Designing a minibinder against Kitasatospora N-acetylglutamate synthase

A leucine on a β-strand marks this site on N-acetylglutamate synthase from Kitasatospora. It belongs to a largely nonpolar patch, flanked by an arginine and a glutamate and by loops rich in proline and charged residues. The starting design is a helical minibinder of 73 residues. All structures and binding effects here are computed, not measured, and may be mistaken.

Target sequence: MAGVNPRHLDYEGRRFHAPDGDHRTVAVYHQQGDLVWGEVTGGTIQRGWTAGTRQPDGTLAMGYTFVLTDGRIVCGRTHNTPTLTADGRIRLHETWERYGPQPDTGTSTIEEVAP

Starting binder: MEEKIKKYRAYIAWIDAEGDKNDRRVKNARGLYEIYIYKIEQGTFTDDKAANGEIIAAFLDREKRKAAREAAQ

A model of the two together, with the target as the first chain:
Amino acid sequence: MAGVNPRHLDYEGRRFHAPDGDHRTVAVYHQQGDLVWGEVTGGTIQRGWTAGTRQPDGTLAMGYTFVLTDGRIVCGRTHNTPTLTADGRIRLHETWERYGPQPDTGTSTIEEVAP
Amino acid sequence: MEEKIKKYRAYIAWIDAEGDKNDRRVKNARGLYEIYIYKIEQGTFTDDKAANGEIIAAFLDREKRKAAREAAQ
């Protein structure tokens, strides 16, 4: 029997960066079944974490908490839609929302770093 | 929409028969084609900006041809 989730991308061990943003920021993703989580560091992010789930339609619904280098704490969620780059790396189109004292919304893109 | 499903299923079949199952890019393409089929079946597929599947298929085809040439040497 093949794997239990044939309709989904495998995120385990994948590293992501923002191609149009701060190249110093790297997210490392991990996965167990539909549970996906990650650690984020670099650039303006001193330490960050994400966690969430793969959805039946292949998207990710993720929550995040970042401690920024200027001391701010940023919490939010993001809905990530996967596509591929021309050379076969995962690209995630993020629609995000920040909660707390400085609420905000926006979009961003992260891409898998080449192995 | 039926033509797109047939296309993505053909890509998956080609990957399963010929693809390097240890290649991360091959795994990514297969996963995305399965996602696209699911979205088409659910009526939620939108394909207004990227022919990612067609680009990836062309890439995989080039890799298959390269491997065949190297094996024949």
């Amino acid at each position: 029997m093949a794997g239990v989730n044939p309709r989904h991308l495998d995120y385990e061990g994948r590293r992501f960066h923002a191609p149009d943003g701060d190249h110093r920021t790297v997210a490392v993703y991990h996965q167990q079944g539909d549970l996906v989580w990650g650690e984020v560091t670099g650039g303006t992010i001193q330490r960050g974490w994400t966690a969430g789930t793969r959805q039946p339609d292949g998207t990710l619904a993720m929550g995040y908490t970042f401690v920024l280098t200027d001391g701010r704490i940023v919490c939010g969620r993001t809905h990530n839609t996967p596509t591929l780059t021309a050379d076969g790396r995962i690209r995630l189109h993020e629609t995000w929302e920040r909660y707390g004292p400085q609420p905000d919304t926006g979009t961003s893109t992260i891409e898998e770093v080449a192995p | 929409m039926e033509e797109k499903i047939k296309k993505y299923r053909a890509y998956i079949a080609w990957i399963d028969a010929e693809g390097d199952k240890n290649d991360r890019r091959v795994k990514n393409a297969r996963g995305l084609y399965e996602i696209y089929i699911y979205k088409i079946e659910q009526g939620t597929f939108t394909d207004d900006k990227a022919a990612n599947g067609e680009i990836i298929a062309a890439f995989l085809d080039r890799e298959k041809r390269k491997a065949a040439r190297e094996a024949a040497q």

That leucine is the target's L84, and the binder's second helix lies across it with N28 and L32. Toward one end of the helix, the binder's R24 pairs with target E112. Toward the other, its E34, I35, Y38 and K39 meet the target loops around H8 and D57. Each mutant is built on and compared with the reference, meaning the best design so far. Swaps always refer to binder positions.

1. When R25L and G31I are modeled together, the complex with the target is strongly destabilized. In the reference, binder R25 rests on target G88, while binder G31 grazes the target's R7, H8 and L9. The mutant has no reliable placement, so its new contacts are unknown. Glycine lets a helix approach a surface closely, and a branched isoleucine may prevent that, although losing the arginine could also matter.

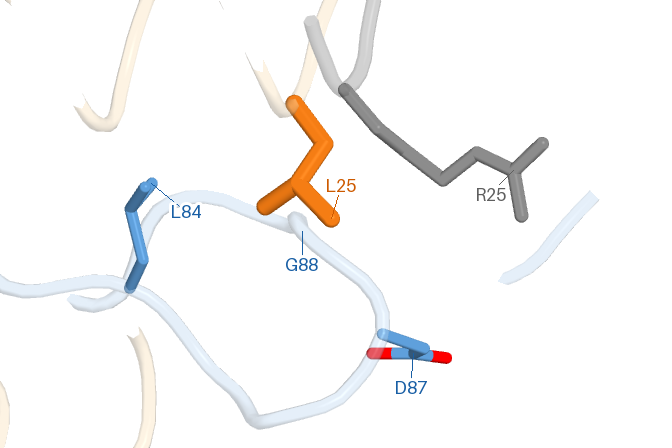
The R25L swap near target L84, D87 and G88, with the old side chain in gray, the new one in orange and target residues in blue. In every panel, a dashed line is a polar contact in that particular model; the text goes by what most predictions agree on, which may be fewer bonds.

2. Against the target, the mutant with E41W and N52Y is predicted to perform far worse than the reference. Neither binder E41, in the second helix, nor N52, in the third, holds a lasting target contact beforehand, and no dependable complex emerges afterward. The contacts do not explain the loss, though two large aromatic rings may be hard to accommodate.

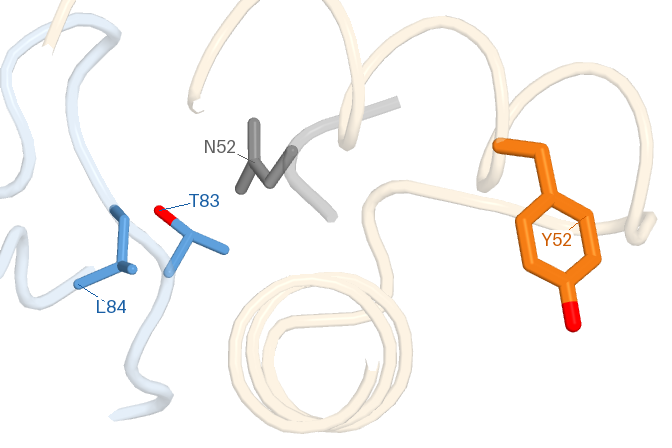
The N52Y swap, shown with target T83 and L84.

3. Were the binder to take on Y36F and E41W, the expected result would be a large loss of binding. Binder Y36 only brushes target T83, and phenylalanine removes just its hydroxyl, yet the mutant cannot be placed with confidence. E41W is shared with the previous mutant, which makes it a suspect, but it is never tested alone and E41 has no stable target contact to lose.

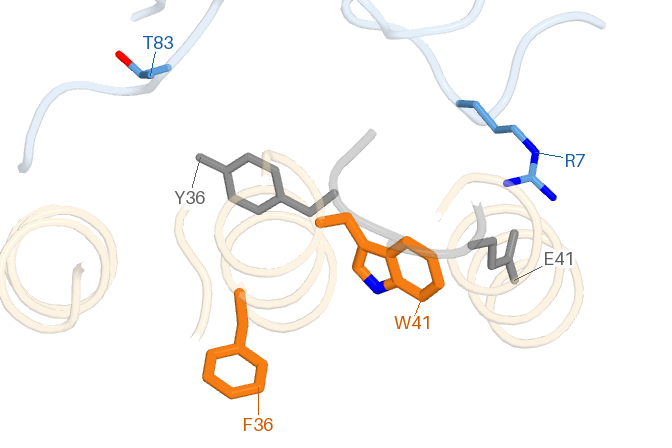
The E41W and Y36F swaps, shown with target R7 and T83.

4. Modeling R24P with G31S leaves the complex much less stable. Binder R24 lies against target R14, despite their like charges, and forms a salt bridge with target E112. Proline cannot make that bridge and can distort a helix, while serine adds a side chain where the binder skims a target loop. Either could be why the mutant finds no clear position on the target.

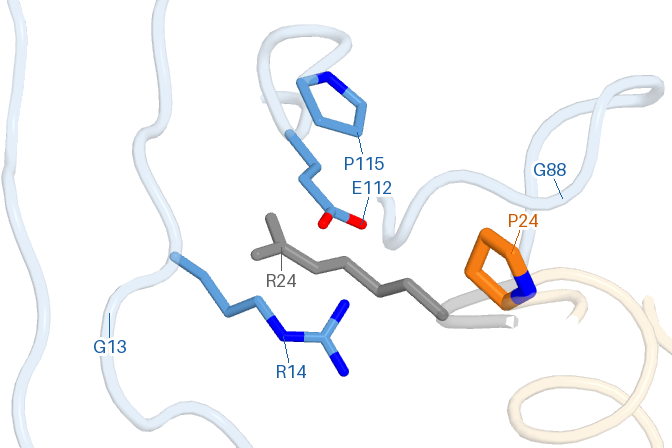
The R24P swap, shown with target G13, R14, G88, E112 and P115.

5. The mutant carrying A29L and Y38N falls far short of the reference in the prediction. Binder A29 makes only glancing contact with target L84, whereas binder Y38 spreads its ring over the target's R7, P56 and D57. How the mutant would sit is uncertain. Asparagine is probably too small to cover those loops, and leucine may crowd the strand.

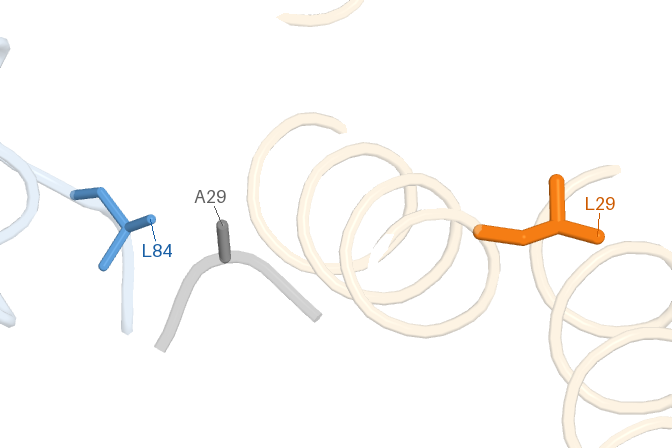
The A29L swap beside target L84.

6. Giving the binder N28Y and I35E would be expected to weaken binding sharply. Binder N28 hydrogen-bonds to the target's R14, E112 and G88 backbone while nestling against its L84 and I90. Binder I35 fits against target H8, L9 and G58. No trustworthy arrangement is found for the mutant. Tyrosine is unlikely to reproduce the compact amide's bonds, and glutamate brings a charge to a spot that held a nonpolar group.

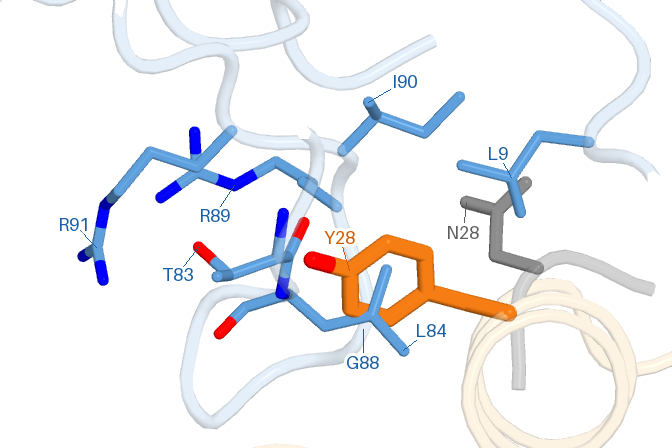
The N28Y swap among target residues including L9, L84, G88 and I90.

7. With N28V and G31E modeled, the complex is severely destabilized, and its geometry is left unresolved. Valine is close to asparagine in size, but its side chain cannot hydrogen-bond to target R14, E112 or G88. Glutamate adds bulk and charge beside the target loop running from R7 to the acidic D10. Both are plausible costs, and this pairing cannot separate them.

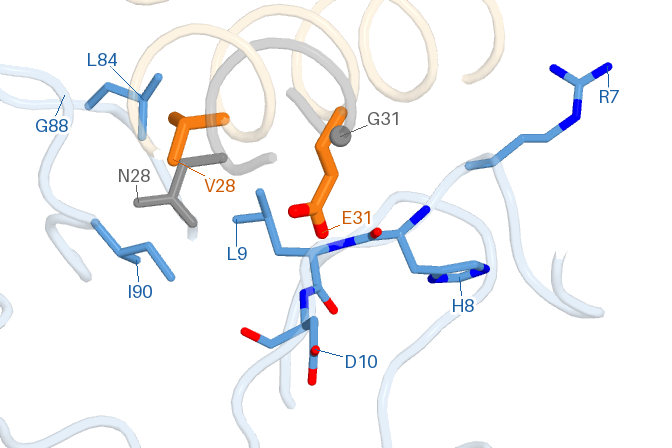
The N28V and G31E swaps, shown with target R7 through D10, L84, G88 and I90.

8. Against the target, the L32Y and I35L mutant is computed to do much worse than the reference. Binder L32 sits on the target strand at P82, T83 and L84, and a longer, rigid tyrosine may not fit there. At binder position 35, leucine keeps the nonpolar character but changes the shape offered to target H8, L9 and G58. There is no credible bound structure to show which matters more.

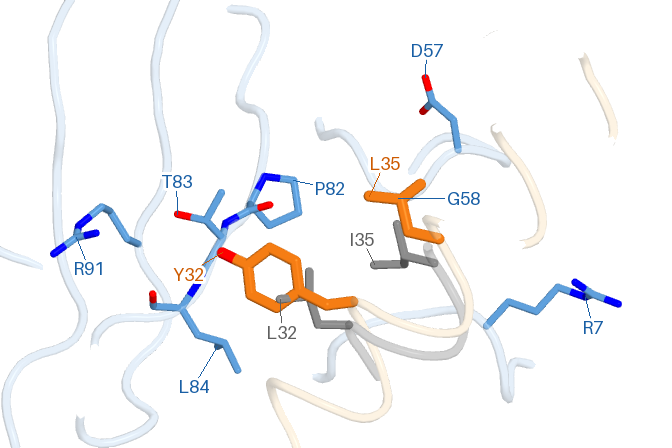
The I35L and L32Y swaps, with target residues including D57, G58, P82, T83 and L84.

9. Were the binder to adopt I35W and F59I, predicted binding would drop steeply. Binder F59, in the third helix, has no persistent target contact, and the mutant's own contacts cannot be assigned. Tryptophan may overfill the space that binder I35 occupies beside target L9 and G58, or removing the phenylalanine may disturb the binder's internal packing.

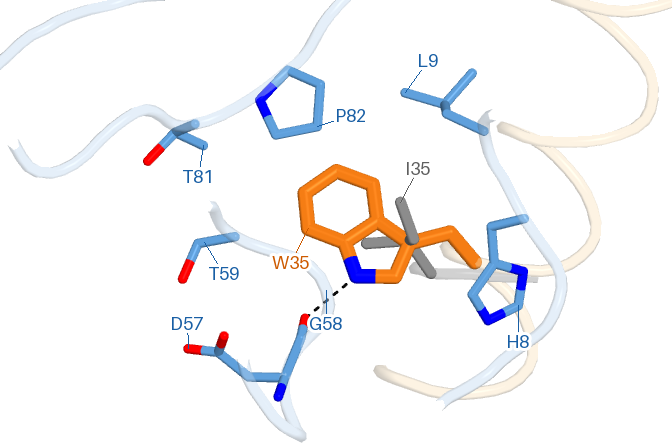
The I35W swap among target residues including H8, L9, D57, G58 and P82.

10. When I35V and F59Y are modeled, the complex is greatly destabilized. The chemical changes are small: valine trims one carbon from the side chain facing target H8, L9 and G58, and tyrosine adds a hydroxyl to a ring with no regular target partner. Even so, the binder loses its well-defined placement. Position 35 may need the exact shape of isoleucine, but every swap there has come with a second one.

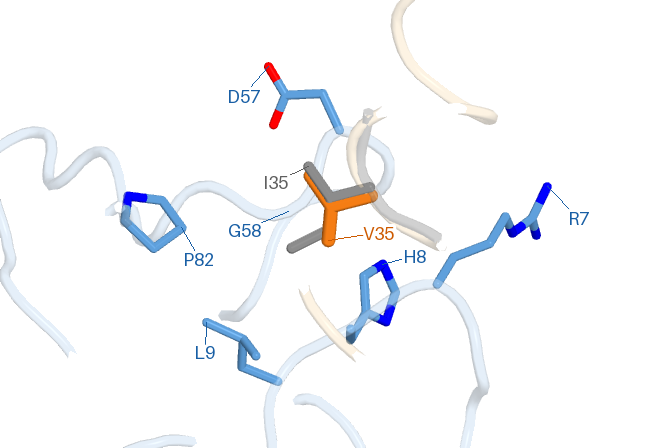
The I35V swap, shown with target R7, H8, L9, D57, G58 and P82.

11. The mutant with A10E and Y36Q is predicted to perform far better than the reference. Binder position 10, in the first helix, has no consistent target contact before or after, and Q36 gives up the tyrosine's faint touch on target T83. The gains appear in the third helix, where binder N52 now packs against target T83 and hydrogen-bonds to the backbone of target L84, and binder F59 also reaches that leucine. This suggests an indirect effect on how the helices settle, for which neither swap can be credited alone. Both are carried forward in the new reference.

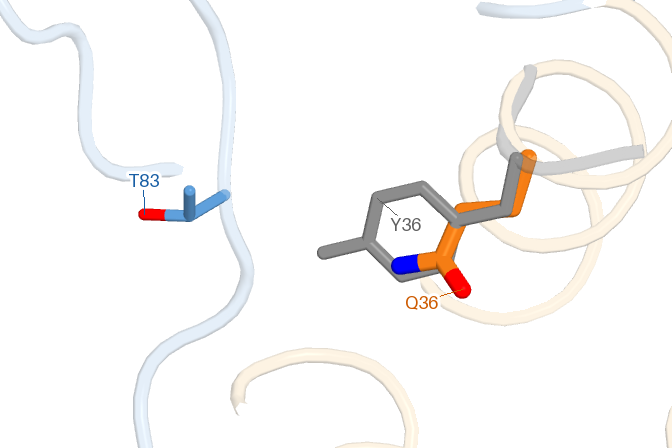
The Y36Q swap beside target T83.

12. Adding L32Q and D48A would bring a large predicted loss of binding. In the current reference, binder L32 contacts the target's L9, P82, T83 and L84, while binder D48 has no firm contact with the target. The mutant yields no convincing bound arrangement. Glutamine may sacrifice nonpolar packing, or the aspartate may help to stabilize the third helix, but the contacts do not settle the cause.

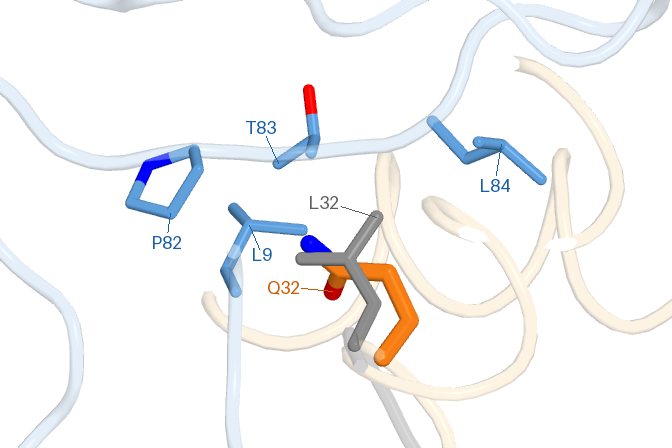
The L32Q swap, shown with target L9, P82, T83 and L84.

13. When L32Q is modeled with K49E, the complex is stabilized. Binder Q32 covers less of the target than leucine does, but it stays against target L84 and hydrogen-bonds to the backbone of target P82, whose carbonyl is a natural partner for an amide. Binder E49 drops the lysine's marginal contact with target T81. Elsewhere, binder N28 firms up against target L84 and binder I55 against target A86, while binder F59 leaves target L84. Since L32Q also appears in the previous mutant, its hydrogen bond cannot be the whole explanation, and the accompanying swap seems to matter. L32Q and K49E both join the reference.

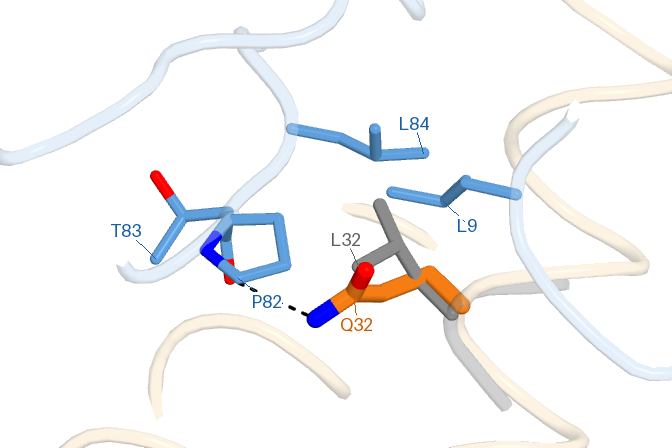
The L32Q swap beside target L9 and the strand residues P82, T83 and L84.

14. Against the target, the N22D and D48A mutant is predicted to perform about on par with the reference. Neither binder position, 22 in a loop or 48 in the third helix, engages the target steadily before or after. D48A is thus tolerated in this setting, which cautions against blaming it alone for mutant 12. Neither swap is kept.

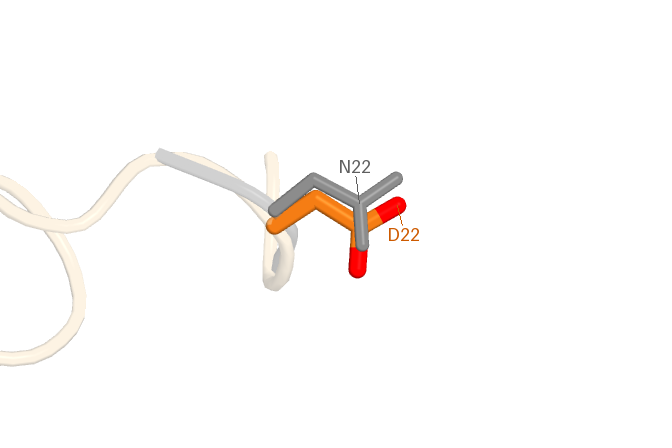
The N22D swap, with no target residue near enough to be drawn.

15. Were the binder to take on K39R and I55A, the computed result would be a loss of binding. Binder K39 by now only skims target D57, and arginine turns this into close packing and a salt bridge. Alanine, however, loses the contact of binder I55 with target A86. Binder R24 gains a salt bridge and a backbone hydrogen bond with target D10. Binder N28 picks up target L9 but loses its hydrogen bonds to target R14 and G88, along with its packing on target I90. The binder appears to shift toward the loops, with new charge pairs that do not repay what is lost. The reference stands.

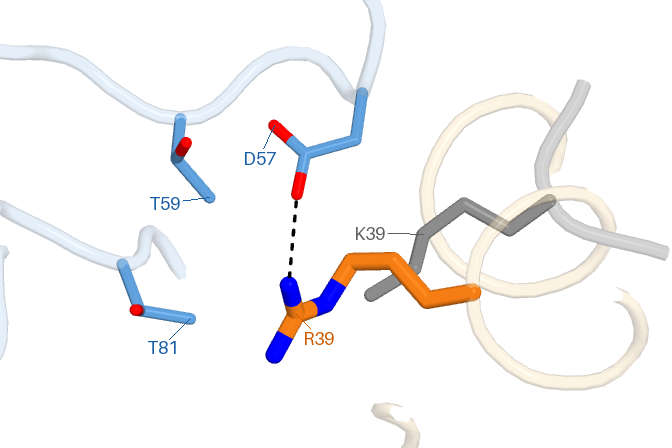
The K39R swap, shown with target D57, T59 and T81.

16. When G31M and Q32F are modeled, the complex is destabilized. Binder M31 lies against target L9 and D10, and binder F32 covers the target's L9, P82, T83 and L84. In exchange, the hydrogen bond to the backbone of target P82 disappears and binder I35 parts from target G58. The larger side chains may prop the helix away from the surface, so added nonpolar contact need not mean a better fit. Neither swap is carried forward.

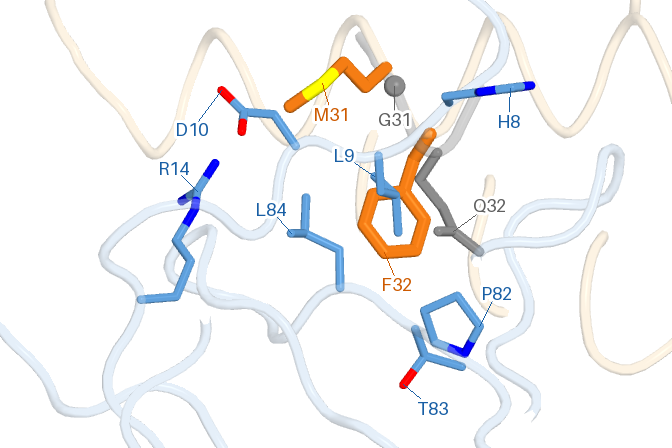
The Q32F and G31M swaps, with target residues including L9, D10, P82, T83 and L84.

The best design overall is mutant 13, which carries A10E, L32Q, Y36Q and K49E. It is predicted to bind far better than the starting design, and its interface is modeled with confidence.

Final binder: MEEKIKKYREYIAWIDAEGDKNDRRVKNARGQYEIQIYKIEQGTFTDDEAANGEIIAAFLDREKRKAAREAAQ

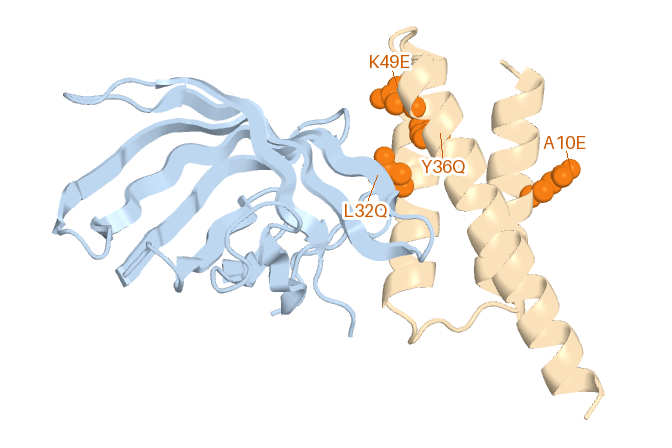
The whole final complex, with the target in pale blue, the binder in pale orange and the side chains that differ from the start as orange spheres.

For this target, the predictions favor one helix laid closely across L84, with amide side chains that both pack and hydrogen-bond to the target's backbone. Binder N28 bonds to target G88 in this way, as well as to target R14 and E112, and binder Q32 bonds to target P82. On one side of this pair, an arginine at binder position 24 bridges to target E112, and binder R25 rests on target G88. On the other, isoleucine at binder position 35 fits target H8, L9 and G58, the ring of binder Y38 covers target P56 and D57, and binder E34 lies along target R7.

The predictions also favor support from the third helix. Binder N52 and R62 hydrogen-bond to the backbones of target L84 and A86, respectively. The binder's nonpolar I55, I56 and F59 cover the target's A86, L84, and D87 with G88, in that order. Positions without steady target contacts deserve attention too, since the binder's E10, Q36 and E49 all arrive with predicted gains.

The predictions disfavor mutants that enlarge binder G31, replace N28 or I35, put proline at 24 or tryptophan at 41, or shorten Y38 or I55. They also argue against gaining outlying salt bridges or extra bulk at the expense of the central hydrogen bonds. Because all the swaps come in pairs, each preference for a single position remains an inference.